The target was the phosphocarrier protein HPr: MLRAALLTIQTAQNIVIVQEVVVKNQAGLHTRPAAAVVKLASRFKSDFFIEMQGVVINAKSIIGVMSLAAPKGTKLTLKLDGEDADEAARQLVEFFEQGFGEQ

The starting binder was an antibody Fv: VH: EVQLVQSGAEVKKPGESLKISCKGSGYSLEDQLIGWVRQMPGKGLEWMGIILPDYDLTRYSPSFQGQVTISADKSISTAYLQWSSLKASDTAMYYCARVVFTWDLNISHFYWGQGTLVTVSS VL: QSVLTQPPSVSGAPGQRVTISCTGSSSNIRRPRYVHWYQQLPGTAPKLLIYGNDKRHSGVPDRFSGSKSGTSASLAITGLQSEDEADYYCQSLPHIIEEIVFGGGTKLTVL

Predicted starting complex, target first:
Amino acid sequence: MLRAALLTIQTAQNIVIVQEVVVKNQAGLHTRPAAAVVKLASRFKSDFFIEMQGVVINAKSIIGVMSLAAPKGTKLTLKLDGEDADEAARQLVEFFEQGFGEQ
Amino acid sequence: EVQLVQSGAEVKKPGESLKISCKGSGYSLEDQLIGWVRQMPGKGLEWMGIILPDYDLTRYSPSFQGQVTISADKSISTAYLQWSSLKASDTAMYYCARVVFTWDLNISHFYWGQGTLVTVSS
Amino acid sequence: QSVLTQPPSVSGAPGQRVTISCTGSSSNIRRPRYVHWYQQLPGTAPKLLIYGNDKRHSGVPDRFSGSKSGTSASLAITGLQSEDEADYYCQSLPHIIEEIVFGGGTKLTVL
Repeated sequence: MLRAALLTIQTAQNIVIVQEVVVKNQAGLHTRPAAAVVKLASRFKSDFFIEMQGVVINAKSIIGVMSLAAPKGTKLTLKLDGEDADEAARQLVEFFEQGFGEQ
Repeated sequence: EVQLVQSGAEVKKPGESLKISCKGSGYSLEDQLIGWVRQMPGKGLEWMGIILPDYDLTRYSPSFQGQVTISADKSISTAYLQWSSLKASDTAMYYCARVVFTWDLNISHFYWGQGTLVTVSS
Repeated sequence: QSVLTQPPSVSGAPGQRVTISCTGSSSNIRRPRYVHWYQQLPGTAPKLLIYGNDKRHSGVPDRFSGSKSGTSASLAITGLQSEDEADYYCQSLPHIIEEIVFGGGTKLTVL
């Protein structure tokens, strides 16, 4: 199960980050922000998963992210696992916190 | 009304390359997922992969990853499926389909092109 | 890998009711959220019949109906007609794999 805060569960090569975010834009996690999330996540080597209400999806997959269809106000748990997980989490959390650049 | 029109049937030899097309008409491919499906002679439907053309994002079935290339040219509302080197086992009917997600269903729908028959034989 | 299991064939006489099942894999995989059904008449492309478990696509006669319970879905055809002779496929998006999955297909024969 994912835990909050930065934890080193394995060797120094792998970092596991668990962060909660809330969908803040009016239109929610529709096609444009879903595609942007996938593109941003794909810049990193870390595995990326999102949990919503007990459902876990691969967030490097456009099918996965779009299947969430998360409206404004939805709480999501981001899980990053890999050597660049801390930087990936920082950028992805920031993107969610800014409402994907939308109102 | 949505229509997907595919390129015509192809007869090829093993080792040849091929690119087949799927053109949307009556609307743009904006924010649309286009999927490709293989049906081997006498067999069922096999999902090959999808593309979101506006963002050039693809997702392949594991069985087809590295075997085909899915691409699109959004300026002409066209998606493509291509092989660099065809095999006899690529003989099949190939369909494109519009894949739809909705919040209340969170599930794909398919609106289908007419199919492109590809025959690969010596 | 996630699989949607359908019977290979079903048959019925004209006017009868037939059902076609579609069962998802349950071991360590979440059940499909929604199931869609496609009809493929001989020599033609598939067409959408039922979406979201039980909603008929535009133009589909009401003798076609769908339902889902747990990891199993069913397509029912009442008042069976010769033109219903076709292959029928279920389709879903299982959560864990994040891939589009078709059932193996069911050939319906009208006797």

The site combined two helical stretches of HPr, T31 to K39 and the largely hydrophobic I62 to S67, with a strand running through V55 to N58. The heavy chain covered both helices, while CDR-L3 reached the strand and target I63. Binder residues are marked heavy or light and are numbered sequentially along each chain. All structures and binding effects were computed, not measured, and may be mistaken.

The first mutant combined light R30N and light H95F, with no predicted consequence for complex formation. Light R30 in CDR-L1 had only grazed target G54, and asparagine found no lasting partner. In CDR-L3, phenylalanine lay against target V55 as histidine had. Neither mutation was kept.

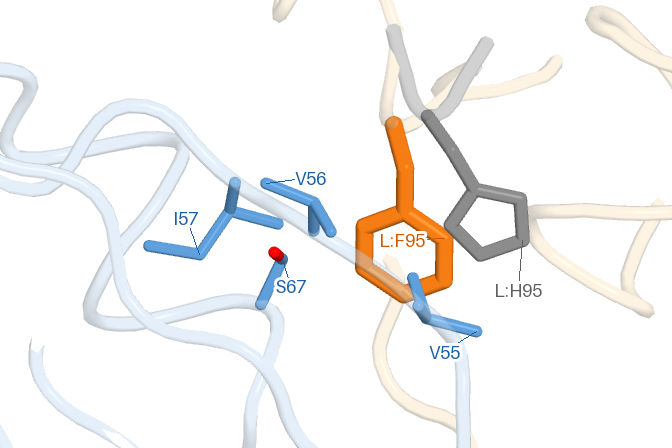
Light H95F is shown with the old side chain gray, the new one orange, and target V55, V56, I57 and S67 blue. Dashes in these pictures mark polar contacts in a single prediction; the description keeps to bonds found in a majority of the models.

With heavy I50F, predicted binding went down relative to the starting design. The new ring in CDR-H2 reached target I62 as well as I63, but heavy R59 lost contact with target S61 and I63. The extra bulk probably crowded this neighbor.

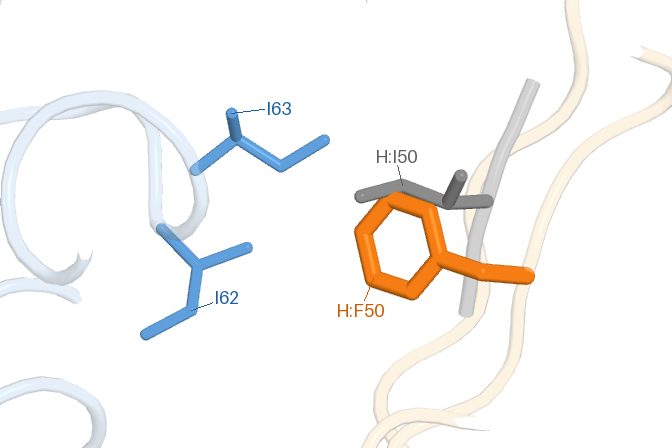
Heavy I50F is shown beside target I62 and I63.

Heavy L57Y with heavy F101I amounted to a predicted setback. In CDR-H2, tyrosine hydrogen-bonded to the backbone of target K60 and I62 but gave up leucine's contacts with A35 and K39. In CDR-H3, isoleucine touched target I63 and M66, where phenylalanine had touched M66 and S67. The new hydrogen bonds apparently did not repay the losses, although neither mutation could be blamed alone.

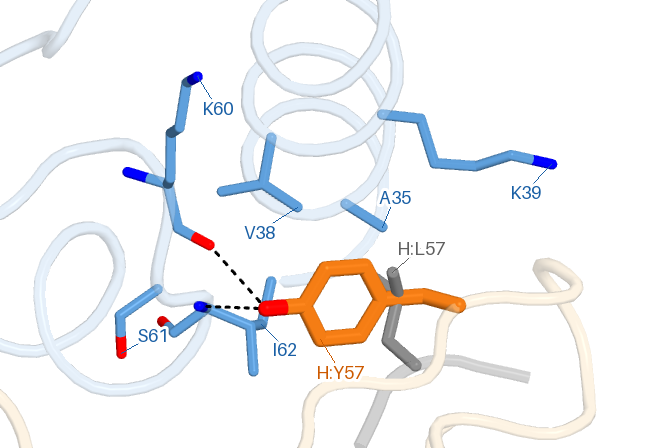
Heavy L57Y is shown among target A35, V38, K39, K60 and I62.

Light R30M, compared with the best design so far, produced equivalent predicted binding. Methionine, like asparagine earlier, made no steady contact, suggesting that this peripheral position contributed little.

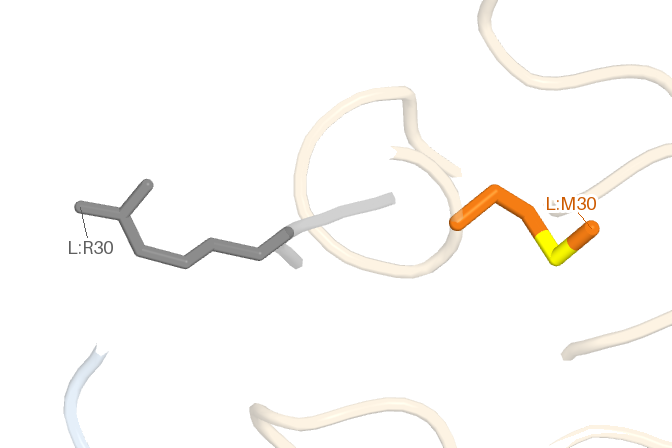
Light R30M is shown with the old binder overlaid on the new pose and no target residue near enough to draw.

Light L93I made no computed difference to complex formation. Both isomers rested against target I63 from CDR-L3, so either aliphatic shape seemed adequate.

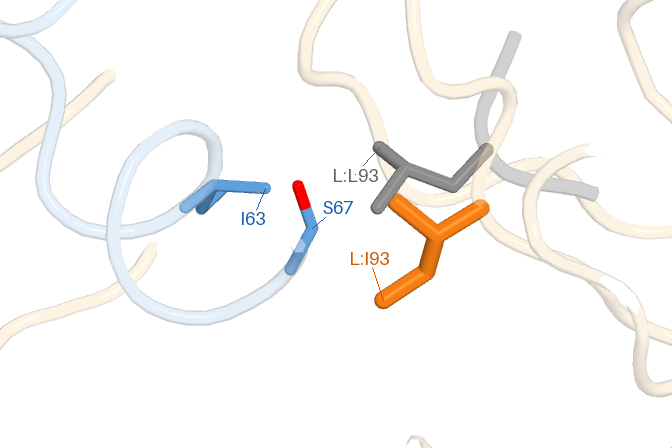
Light L93I is shown near target I63 and S67.

Heavy D31R sent predicted binding down. Aspartate in CDR-H1 had touched target T31, whereas arginine held no stable contact, and heavy Y55 lost touch with target R32. A long, positive side chain may have been poorly suited to the neighborhood of that target arginine.

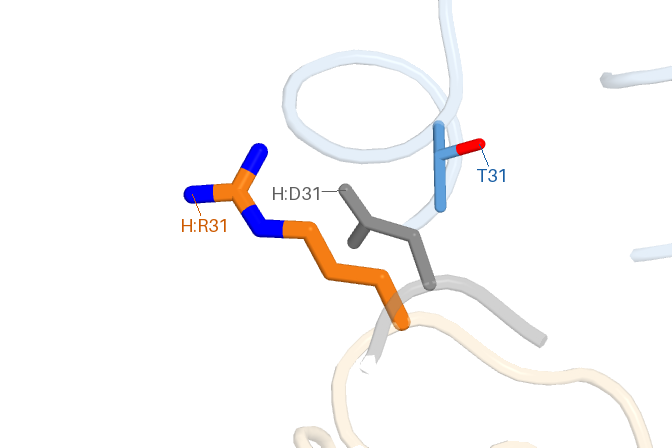
Heavy D31R is shown with target T31.

Heavy L57I was a predicted improvement and replaced the starting design as the best so far. Isoleucine met the same target residues as leucine, A35, V38, K39 and I62, while heavy R59 lost contact with target I63. The contacts did not explain the gain, though the β-branched side chain may have fitted more snugly between the helices.

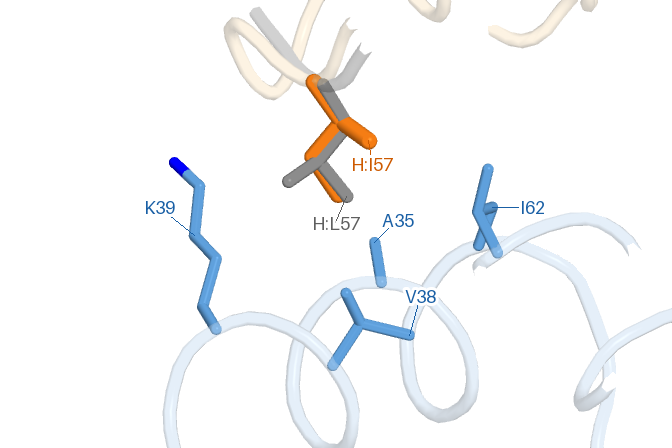
Heavy L57I is shown against target A35, V38, K39 and I62.

Adding heavy L33F, V100I and W103R produced tighter predicted binding, and all three were carried forward. In CDR-H1, phenylalanine kept leucine's contacts with target I62 and M66 and extended to T31. In CDR-H3, heavy position 100 made no steady target contact in either form, and arginine only brushed target A69, where tryptophan had rested. Elsewhere, heavy N106 gained contact with target S67, and light E98 gained a backbone hydrogen bond with target S61. Fuller coverage by the ring was a plausible cause, but no mutant separated the three changes.

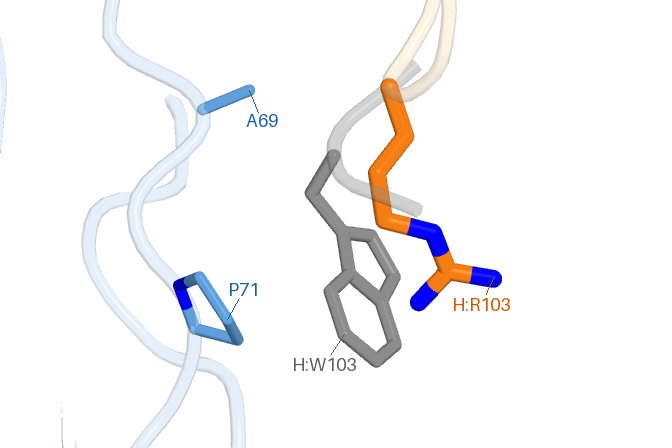
Heavy W103R is shown near target A69 and P71.

Light E98H had no predicted effect on complex formation and was not kept. Histidine in CDR-L3 preserved the contacts with target I57 and N58, lost G64, and exchanged the hydrogen bond with S61 for one to the N58 backbone. The trade appeared even.

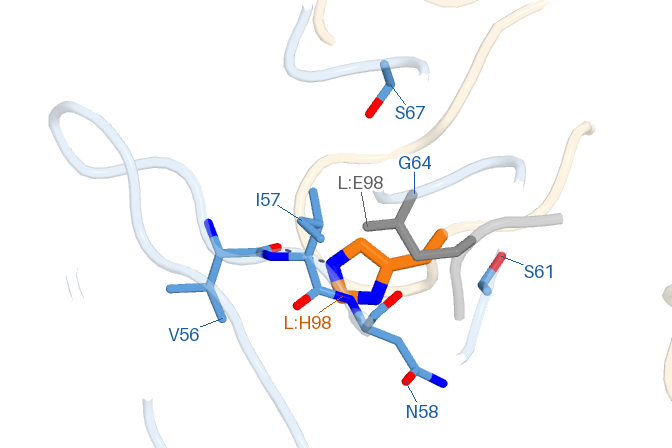
Light E98H is shown with target I57, N58, S61 and G64.

With heavy Y55W, predicted binding stayed flat against the best design so far. Both aromatic side chains in CDR-H2 lay on target R32 and A35, and the backbone hydrogen bond with K39 persisted. The larger ring found no new partner, and tyrosine remained.

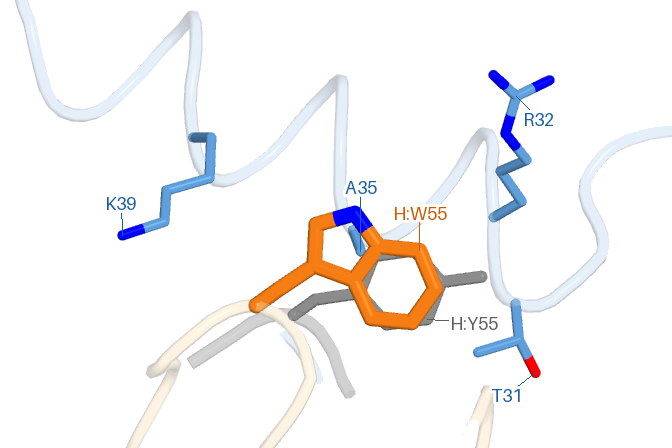
Heavy Y55W is shown beside target T31, R32, A35 and K39.

Heavy L52Q, I57E and R59H, all in CDR-H2, were together a large predicted setback. Glutamine lost leucine's contact with target T31. Glutamate abandoned target A35, V38 and K39 and hydrogen-bonded to S61 and the backbone of I62 and I63, while histidine retained arginine's hydrogen bond to S61. The pose shifted, with heavy F33 leaving target T31 and heavy Y55 leaving target R32 and A35. Replacing hydrophobic side chains with polar ones probably released that helix, though the individual effects were unresolved.

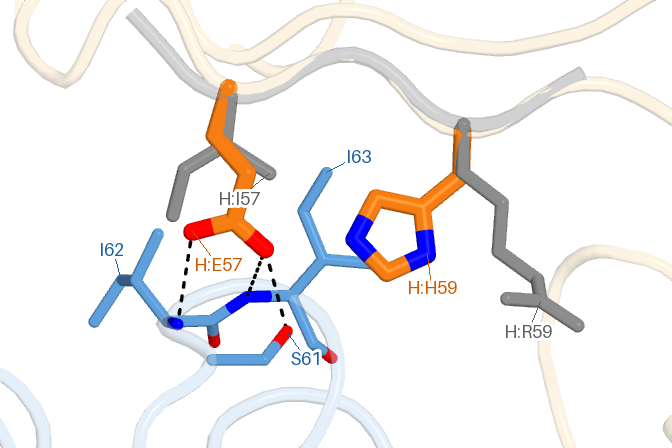
Heavy I57E and R59H are shown near target S61, I62 and I63, with the old binder overlaid on the new pose.

Heavy F101Y produced looser predicted binding than the best design so far. Phenylalanine in that design touched target I63 and M66, but tyrosine kept only M66, and light E98 lost its hydrogen bond with target S61. The added hydroxyl was presumably difficult to accommodate against a nonpolar surface.

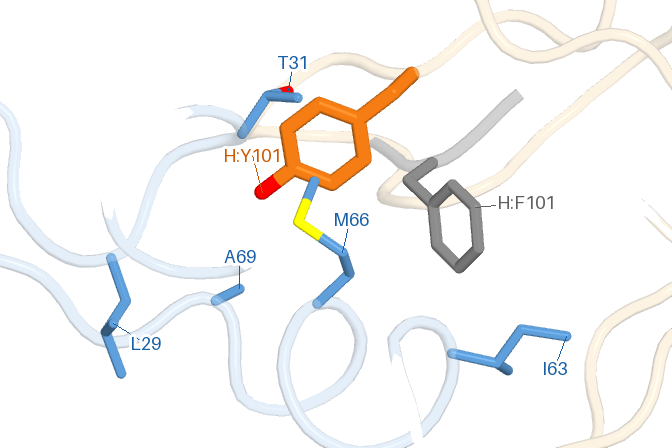
Heavy F101Y is shown among target L29, T31, I63, M66 and A69.

For heavy N106G with light E98S, the predicted consequence was a gain in complex formation, and both were carried forward. Asparagine in CDR-H3 had leaned on target S67, whereas glycine only skimmed S67 and A69. Serine gave up glutamate's contacts with target I57 and G64, kept the backbone hydrogen bond with S61, and added a hydrogen bond to the N58 backbone. Either that bond or glycine's greater conformational freedom could have helped.

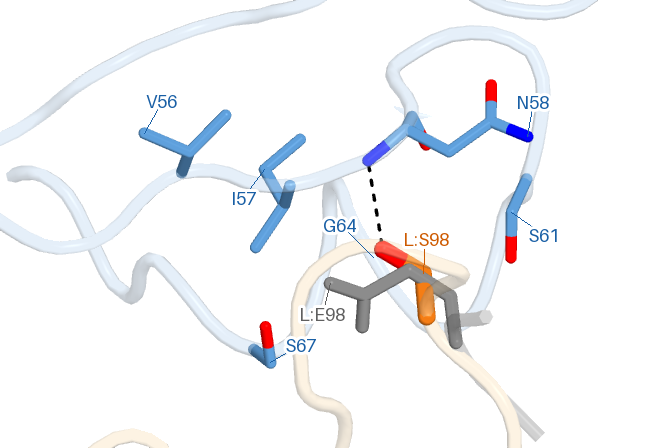
Light E98S is shown with target I57, N58, S61 and G64.

The reversion light S98E left predicted binding flat, and serine stayed. The restored glutamate made no lasting contact, so serine's hydrogen bonds with target N58 and S61 seemed dispensable. By inference, the preceding gain owed more to heavy N106G, which this mutant retained.

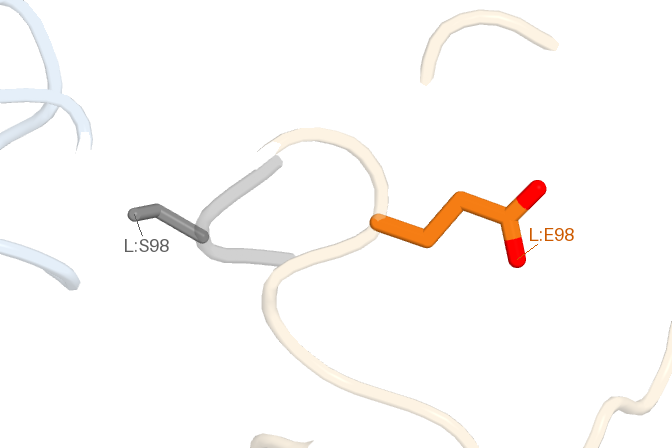
Light S98E is shown with the old binder overlaid on the new pose and no target residue within drawing range.

Light P94D with light I96K was a neutral change in the prediction and was not adopted. Light position 94 had no steady target partner before or after. Lysine largely gave up isoleucine's contact with target V56, while light P32 gained one with target V55. This part of CDR-L3 appeared to tolerate charge.

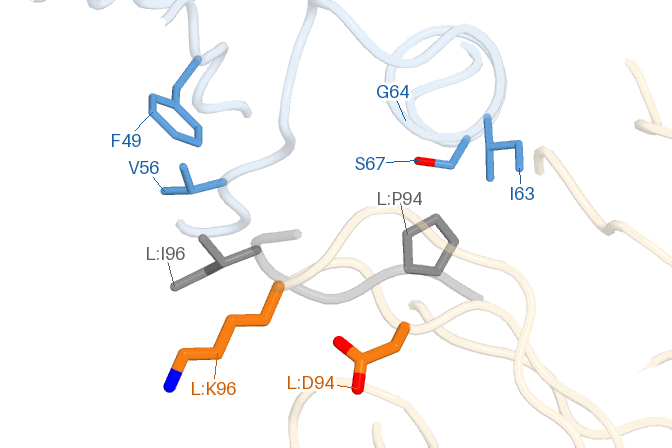
Light I96K and P94D are shown with target F49, V56, I63, G64 and S67.

Heavy F101Y combined with light I96L and light I100V produced looser predicted binding. Leucine added a contact with target F49 and a backbone-to-backbone hydrogen bond with V56. However, tyrosine again lost target I63, and the shorter valine in CDR-L3 scarcely reached it. Heavy W47 in the framework also lost target I63, although heavy I107 gained it and M66. Since heavy F101Y had been unfavorable alone, it probably explained at least part of the loss.

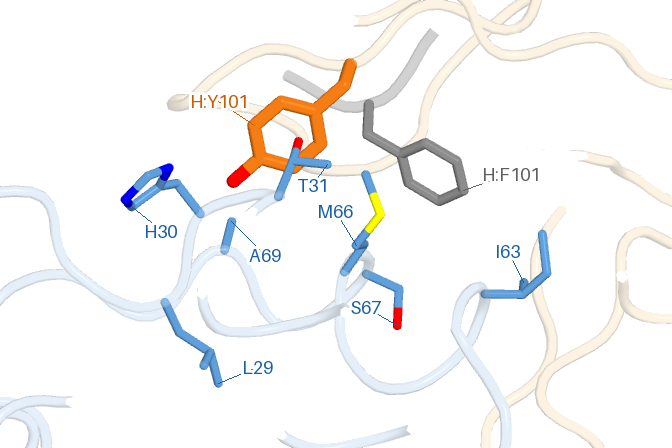
Heavy F101Y is shown with target residues including H30, T31, I63, M66 and S67.

The best design overall carried heavy L33F, L57I, V100I, W103R and N106G with light E98S. It was predicted to bind far better than the starting design, through a confidently modelled interface.

Its sequence was: VH: EVQLVQSGAEVKKPGESLKISCKGSGYSLEDQFIGWVRQMPGKGLEWMGIILPDYDITRYSPSFQGQVTISADKSISTAYLQWSSLKASDTAMYYCARVIFTRDLGISHFYWGQGTLVTVSS VL: QSVLTQPPSVSGAPGQRVTISCTGSSSNIRRPRYVHWYQQLPGTAPKLLIYGNDKRHSGVPDRFSGSKSGTSASLAITGLQSEDEADYYCQSLPHIISEIVFGGGTKLTVL

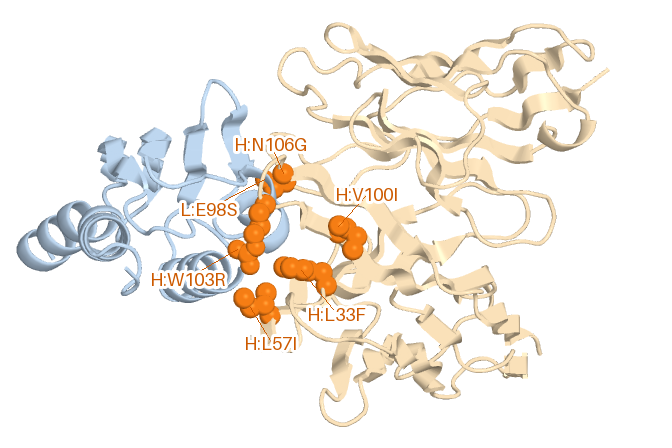
The final complex is shown with the target pale blue, the binder pale orange, and side chains that differ from the start as orange spheres.

Taken together, the predictions favored a closely fitted hydrophobic cover over target I62, I63 and M66. Heavy W47, I50 and F101 and light L93 and I100 surrounded target I63, while heavy F33 and L52 bridged target I62 and T31. Along the helix from target R32 to K39, they favored isoleucine at heavy 57 and accepted either tyrosine or tryptophan at heavy 55. Glycine appeared to suit heavy 106, near target S67, whereas the light-chain positions facing the target strand tolerated varied chemistry. The predictions disfavored a bulky ring at heavy 50, a ring hydroxyl at heavy 101, arginine at heavy 31, and polar replacements in CDR-H2 that gained hydrogen bonds at the expense of contact with the helix.